User: The target is a bacterial phenylacetic acid degradation protein.

Target sequence: MPIYQIDGLTPVVPEESFVHPTAVLIGDVILGKGVYVGPNASLRGDFGRIVVKDGANIQDNCVMHGFPEQDTVVEEDGTYWS

Starting nanobody, numbered sequentially: QVQLVESGGGSVQAGGSLRLSCAASGKTSSIESYGWFRQAPGKEREGVAALYPDDGATYYADSVKGRFTVSLDNAKNTVYLQMNSLKPEDTALYYCAAVALDDSSPYVPTMKKYWGQGTQVTVSA

Predicted starting complex, target first:
């Protein structure tokens, strides 16, 4: 399961959420409960925080990037396509 | 490990332009993102621009959108910051950063953030 920390900052993945084995999570990524992260999705919290709120769905092959002071947010029960 | 060396800083009058360079060396194939940051005296370091080489995506702070452009020359492993329409408030020490795979620990998948030494940009009224 390709989950990477950056300088000790590790993605937060609750038990009630699913991350597909082919997805990549890097650094400052926070998943809520009941979240689904689809195949080949890439959530890259390199320089900024990514927040995926409860019940949200990250579709397959999506790419998200973080940027300082600009949290990237998928709202509760939302669906993200990129 | 990755080393970053910035250059291109200097003094310019308001309205002028400068191009900063950040040359990356070492395990450059392991770099997954680049960033430009700046810090003025007495202020917190702030993000200016970011570039993700895998898809070429770029991001900018609101204060520099439309004036600054980040770009990458893959052949030279060099990232640039083109700064146009410079203002006195752009005066700061500018740092290049890179996030790269760190395989020194076999137990925890890790990336590491690397920083250059900084290059000074001074914009006079």
């Amino acid at each position: 399961m390709p989950i990477y920390q950056i300088d000790g900052l590790t993605p937060v993945v609750p038990e009630e959420s699913f991350v597909h084995p082919t997805a990549v999570l890097i650094g400052d990524v926070i998943l809520g409960k009941g979240v689904y992260v689809g195949p080949n999705a890439s959530l890259r919290g390199d320089f900024g925080r990514i927040v995926v709120k409860d019940g949200a769905n990250i579709q397959d092959n999506c790419v998200m990037h973080g940027f300082p002071e600009q949290d990237t947010v998928v709202e509760e029960d939302g669906t993200y396509w990129s | 490990q990755v080393q970053l060396v910035e250059s291109g800083g200097g003094s310019v009058q308001a309205g002028g332009s400068l191009r900063l360079s950040c040359a990356a060396s070492g395990k450059t194939s392991s770099i997954e993102s680049y960033g430009w940051f700046r810090q003025a005296p007495g202020k917190e370091r702030e993000g200016v621009a970011a570039l993700y080489p895998d898809d070429g995506a770029t991001y900018y702070a609101d204060s520099v959108k439309g004036r600054f452009t980040v770009s990458l020359d893959n052949a030279k492993n060099t990232v640039y910051l083109q700064m146009n329409s410079l203002k006195p408030e752009d005066t700061a020490l500018y740092y290049c950063a890179a996030v790269a795979l760190d395989d020194s620990s076999p137990y925890v998948p890790t990336m590491k953030k690397y920083w250059g030494q900084g290059t000074q940009v001074t914009v006079s009224a």

Reply: All the structures and binding outcomes here come from computation rather than measurement.

User: What do the nanobody edits p.Tyr59Arg, p.Val99Glu and p.Thr110Val do in round 1?

Reply: The variant is expected to be a much weaker binder than the start, and cannot be reliably placed on the target. Originally, Tyr59 in CDR2 hydrogen-bonds to target His65 and lies against Phe67. In CDR3, Thr110 hydrogen-bonds to target Gln5, and Val99 rests on Asp46 and Phe47, where a glutamate could be repelled.

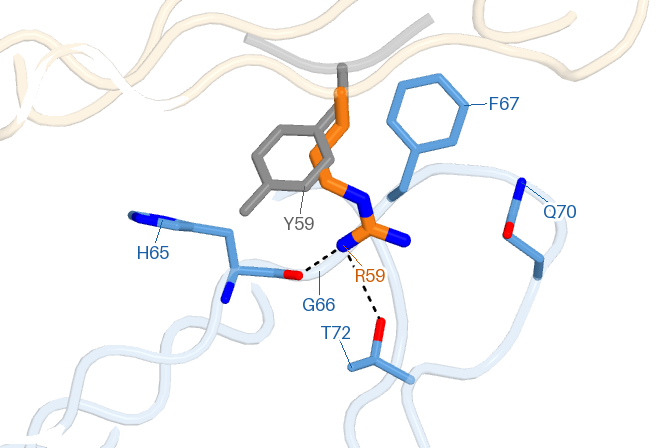
Edit p.Tyr59Arg near target His65 and Phe67, with the old side chain gray, the new one orange and the target blue. The close-ups each come from a single predicted structure, whose polar contacts are dashed; the text counts only contacts that most of the models share.

User: Round 2 tries p.Tyr59Phe, p.Val99Pro and p.Thr110Pro.

Reply: This is expected to be a weaker binder. Pro99 adds contact with target Ile6, but Phe59 and Pro110 lack the hydroxyls that bonded to target His65 and Gln5. Binder Met111 also loses its backbone bond to target Asp7, so the prolines may distort CDR3.

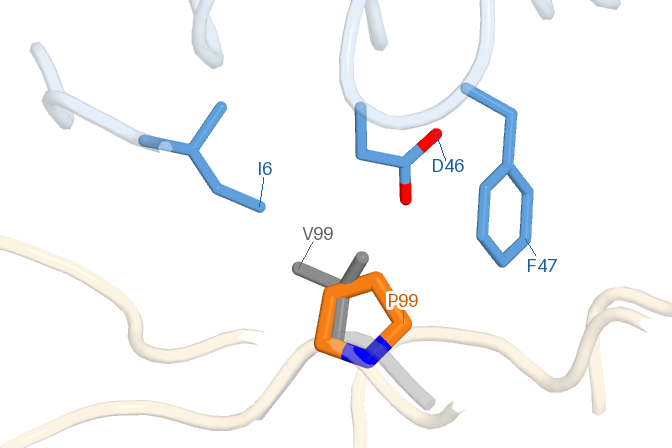
Edit p.Val99Pro with target Ile6, Asp46 and Phe47.

User: And p.Thr110Ser, p.Met111Leu and p.Lys112Tyr in round 3?

Reply: Expect a much weaker binder. Leu111 keeps methionine's contacts with target Tyr4 and Ile26, but the backbone bonds from binder positions 109 and 111 to target Gln5 and Asp7 disappear. Ser110 only grazes Gln5, and Tyr112, like the lysine, hardly reaches Asp7. CDR3 seems to loosen from the target's strand.

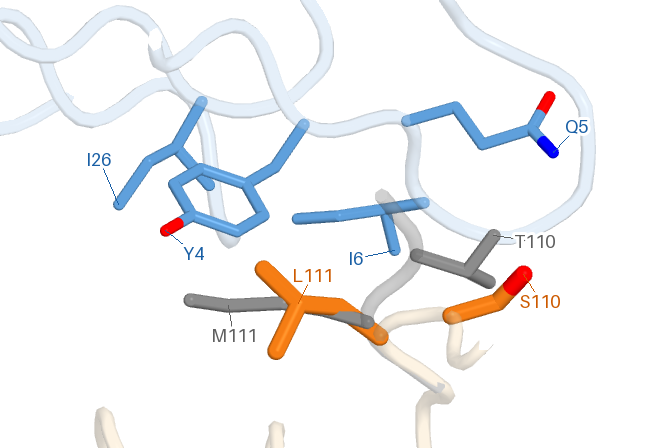
Edits p.Met111Leu and p.Thr110Ser with target Tyr4, Gln5, Ile6 and Ile26.

User: Round 4 combines p.Tyr52Phe, p.Thr110Ser and p.Met111Phe.

Reply: It is expected to bind about as well as the incumbent, still the starting design. Phe111 retains both backbone bonds and adds hydrophobic contact with target Ile6. That may offset the losses: Phe52 in CDR2 gives up target Arg44 and the bond to Gly66's backbone, while Ser110 and binder Pro109 stop bonding to target Gln5.

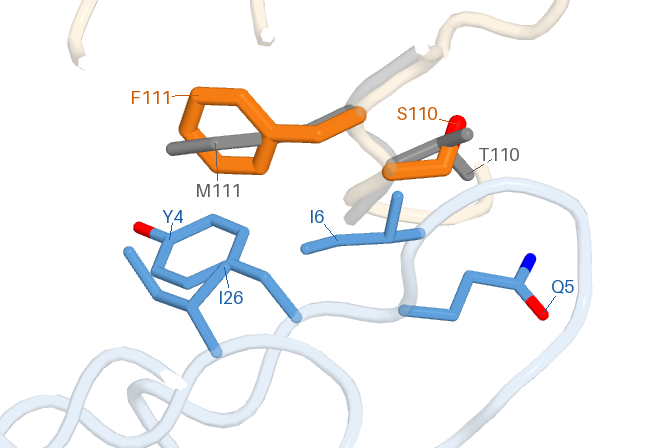
Edits p.Met111Phe and p.Thr110Ser with target Tyr4, Gln5, Ile6 and Ile26.

User: What about p.Glu32Tyr, p.Ala57Tyr and p.Lys113His in round 5?

Reply: A weaker binder is expected. In CDR1, Tyr32 trades a salt bridge with target Arg44 for packing and a hydrogen bond. His113 keeps lysine's contacts and adds a bond to target Asp7. Tyr57 settles against target His65, perhaps crowding CDR2, since binder Tyr52 and Tyr59 lose their bonds to target Gly66 and His65.

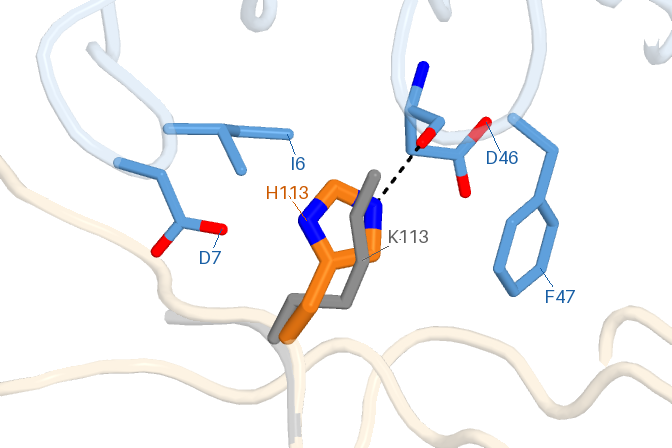
Edit p.Lys113His with target Ile6, Asp7, Asp46 and Phe47.

User: Round 6 brings p.Tyr52Phe, p.Asp54Glu and p.Tyr107Glu.

Reply: This design is expected to be a stronger binder and becomes the incumbent. The contacts do not explain why. Phe52 still lies against target Arg44, Asp46 and His65 but loses the Gly66 bond, Glu54 drops aspartate's salt bridge to Arg44, and position 107 has no lasting target contact before or after.

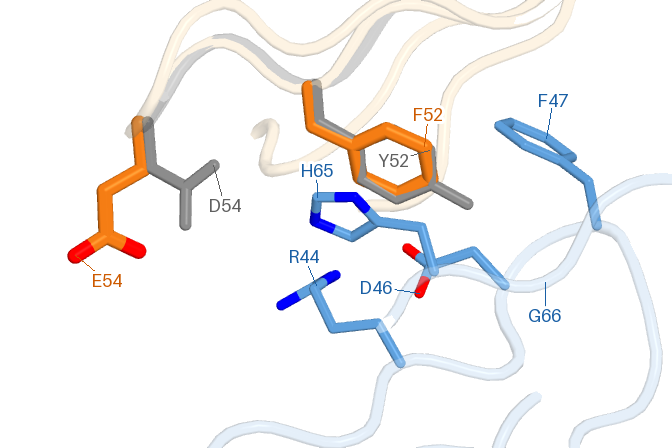
Edits p.Tyr52Phe and p.Asp54Glu near target Arg44, Asp46, His65 and Gly66.

User: How do p.Leu101Phe and p.Thr110Ser fare in round 7?

Reply: They are expected to make a weaker binder than the new incumbent. Phe101 in CDR3 meets target Tyr4 as leucine did. Ser110 keeps the bond to target Gln5 but no longer nestles against it, suggesting that threonine's methyl group helps.

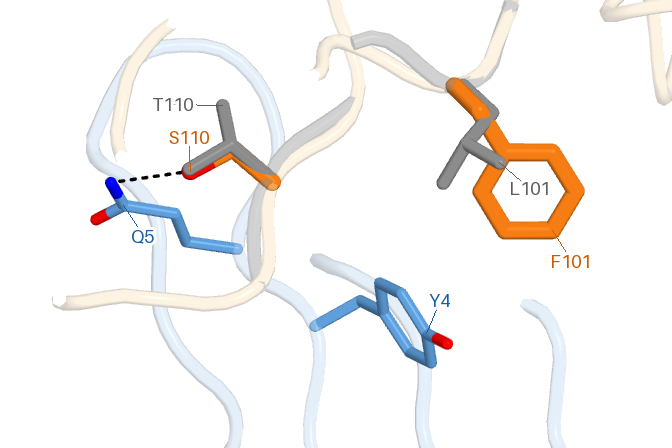
Edits p.Thr110Ser and p.Leu101Phe with target Tyr4 and Gln5.

User: Round 8 has p.Gly35Asn, p.Leu101Thr and p.Met111Arg.

Reply: The expected result is a much weaker binder. Asn35 gains contact with target Phe47, but the shorter Thr101 leaves target Tyr4. Arg111 loses the backbone bond to target Asp7 and brings a charge against Tyr4, Ile6 and Ile26, a greasy patch that probably suits it poorly.

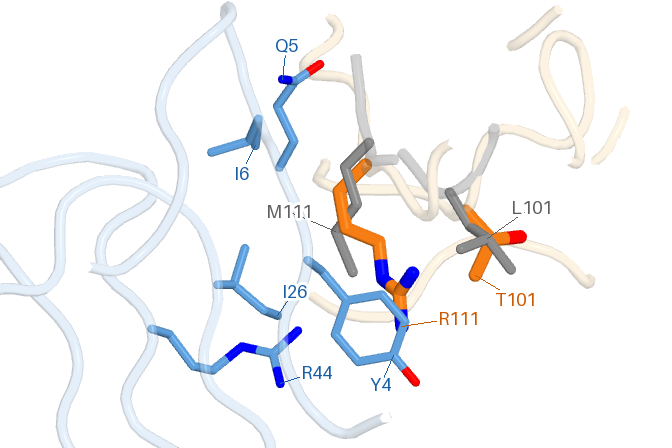
Edits p.Met111Arg and p.Leu101Thr near target Tyr4, Ile6 and Ile26.

User: What follows from p.Ser33His and p.Leu101Val in round 9?

Reply: This pair is expected to give a much weaker binder. His33 in CDR1 preserves serine's hydrogen bond to target Asp46 but not its snug fit against Asp46 and Phe47. Val101 loses target Tyr4, as threonine did, so this position seems to need a longer reach.

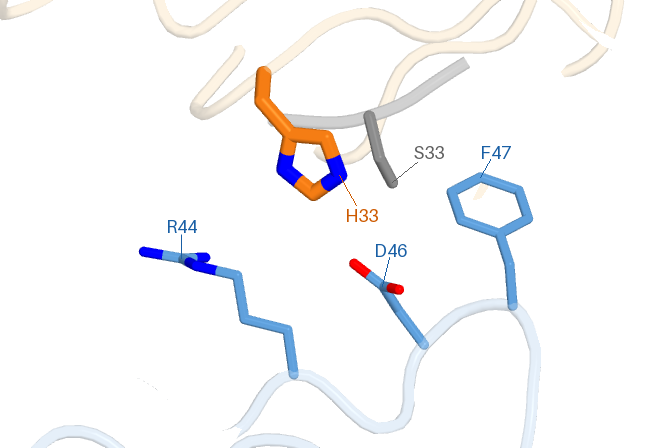
Edit p.Ser33His near target Arg44, Asp46 and Phe47.

User: Round 10 tests p.Ser33Ile, p.Tyr59Ser and p.Thr110Asp.

Reply: A much weaker binder is expected, and no dependable bound arrangement emerges. The new contacts are therefore unknown, but isoleucine has no hydroxyl for target Asp46, serine has no ring for His65 and Phe67, and aspartate puts a charge beside Gln5.

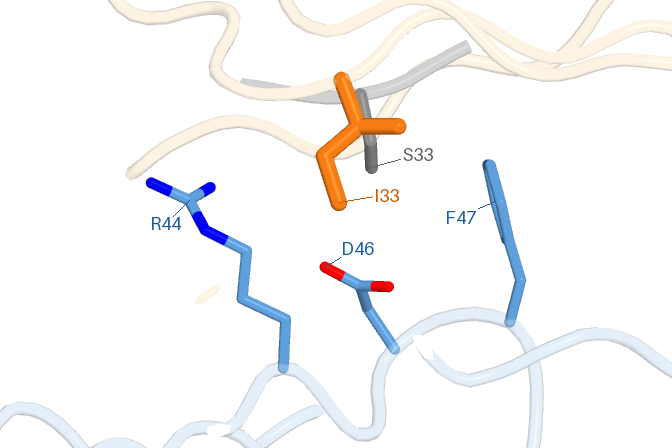
Edit p.Ser33Ile near target Arg44, Asp46 and Phe47.

User: And p.Tyr59Phe with p.Lys112Arg in round 11?

Reply: Expected binding is essentially unchanged, so the incumbent stays. Phe59 keeps its ring against target His65 and Phe67 but loses the hydrogen bond. Arg112 forms a salt bridge with target Asp7, and binder Asp55 bonds to His65, which may compensate.

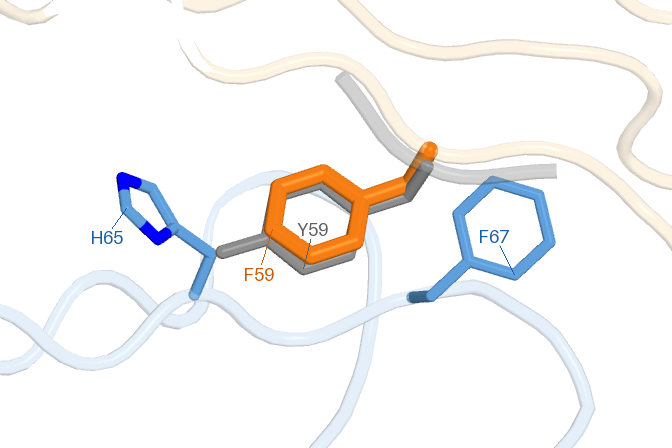
Edit p.Tyr59Phe with target His65 and Phe67.

User: Round 12 introduces p.Ser33Gly and p.Thr110Gly.

Reply: That is expected to be a much weaker binder. Without side chains, these positions lose their hydrogen bonds to target Asp46 and Gln5, and glycine may also slacken both loops. Binder Glu54 gains a salt bridge to target Arg44, apparently too little to compensate.

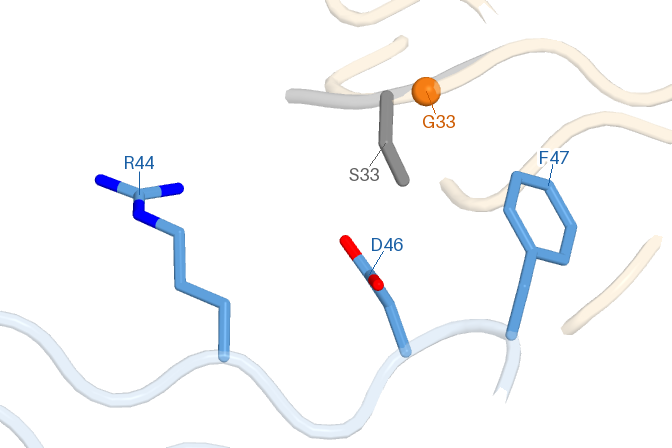
Edit p.Ser33Gly near target Arg44, Asp46 and Phe47.

User: What of p.Thr110Ser, p.Met111Phe and p.Lys112Tyr in round 13?

Reply: Expect a much weaker binder, whose position on the target is uncertain. Ser110 and Phe111 were tolerated in round 4, and Tyr112 also featured in the steep drop of round 3. That casts suspicion on tyrosine near target Asp7, though the backgrounds differ and it is never tried alone.

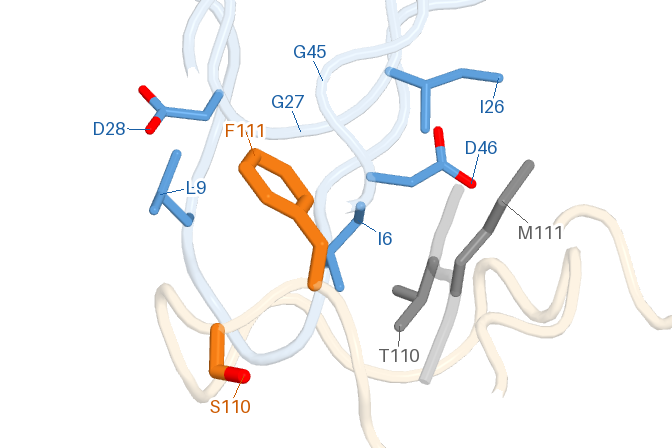
Edits p.Met111Phe and p.Thr110Ser near target Ile6 and Ile26, with the variant laid onto the earlier design's pose.

User: Round 14 pairs p.Pro53Leu with p.Val108Pro.

Reply: This is expected to be a much stronger binder, and it takes over as the incumbent. Leu53, like the proline before it, makes no lasting target contact, and Pro108 rests on target Gln5 as valine did. However, binder Phe52 now reaches target Phe47, and Glu54 hydrogen-bonds to target Ser42 and His65. Binder Ser33 loses its packing on target Asp46, and Ala61 leaves Phe67. Leucine may let CDR2 resettle while proline stiffens CDR3, but their contributions cannot be separated.

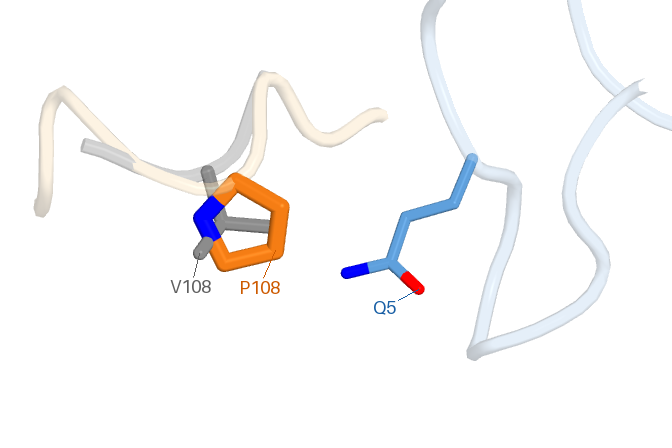
Edit p.Val108Pro with target Gln5.

User: How about p.Val99Trp and p.Pro109Ala in round 15?

Reply: Against the new incumbent, a much weaker binder is expected, with no trustworthy placement. Tryptophan may be too bulky for valine's spot against target Asp46 and Phe47. Alanine removes the ring that lay on target Tyr4 and perhaps steadied the backbone bond to Gln5.

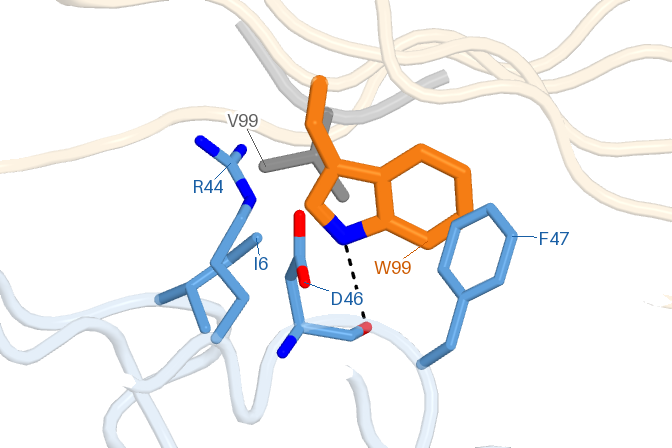
Edit p.Val99Trp near target Ile6, Asp46 and Phe47.

User: Round 16 makes p.Glu32Trp and p.Met111Leu.

Reply: The variant is expected to be a much weaker binder. Trp32 abandons the salt bridge with target Arg44 and lies on Tyr4 and Ile26. Leu111 keeps its backbone bonds but exchanges target Ile26 for Ile6. Binder Glu54 pairs with Arg44 and lets go of His65, so the lost bridge may unsettle CDR2 too.

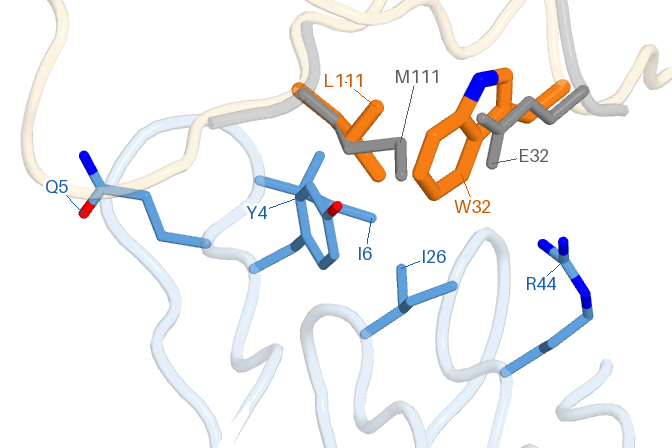
Edits p.Met111Leu and p.Glu32Trp near target Tyr4, Ile6, Ile26 and Arg44.

User: And p.Phe52Leu with p.Pro109Arg in round 17?

Reply: These are expected to yield a much weaker binder. Arg109 keeps proline's contacts, adding target Ile3 and a bond to Met1's backbone. Leu52 touches only target His65, whereas phenylalanine also covered Arg44, Asp46 and Phe47. Losing that broad ring, or proline's rigidity, plausibly outweighs the additions.

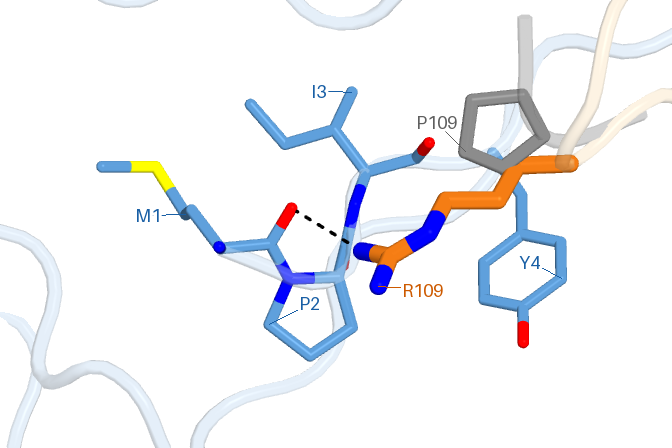
Edit p.Pro109Arg with target Met1, Ile3 and Tyr4.

User: Which design comes out best overall?

Reply: The round 14 design, carrying p.Tyr52Phe, p.Pro53Leu, p.Asp54Glu, p.Tyr107Glu and p.Val108Pro. It is expected to be a much stronger binder than the start, with a confidently modelled interface.

Its sequence is: QVQLVESGGGSVQAGGSLRLSCAASGKTSSIESYGWFRQAPGKEREGVAALFLEDGATYYADSVKGRFTVSLDNAKNTVYLQMNSLKPEDTALYYCAAVALDDSSPEPPTMKKYWGQGTQVTVSA

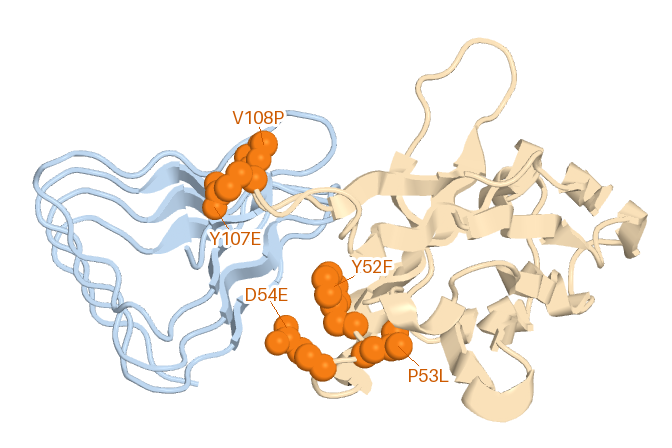
The whole final complex, with the target pale blue, the binder pale orange and side chains that differ from the start as orange spheres.

User: What does this target want from a binder?

Reply: The predictions favor a CDR3 that lies along the target's N-terminal strand, with backbone bonds from binder Pro109 and Met111 to target Gln5 and Asp7. They favor proline at 108 and 109, threonine at 110, and hydrophobic side chains at 101 and 111 long enough to reach target Tyr4.

Around target Arg44, Asp46 and Phe47, they favor an acid at binder position 32, a small hydroxyl at 33, compact valine at 99 and lysine at 113. In CDR2, aromatic rings at 52 and 59 cover target His65, with Phe67 met by the latter, while Glu54, next to Leu53, bonds to target Ser42 and His65.

They disfavor bulk at binder positions 32, 33 and 99, short side chains at 101, charge at 111, tyrosine at 112, and loss of the ring at 52 or 59. Because every edit comes with others, these preferences are inferences, and extra contacts alone do not ensure stronger predicted binding.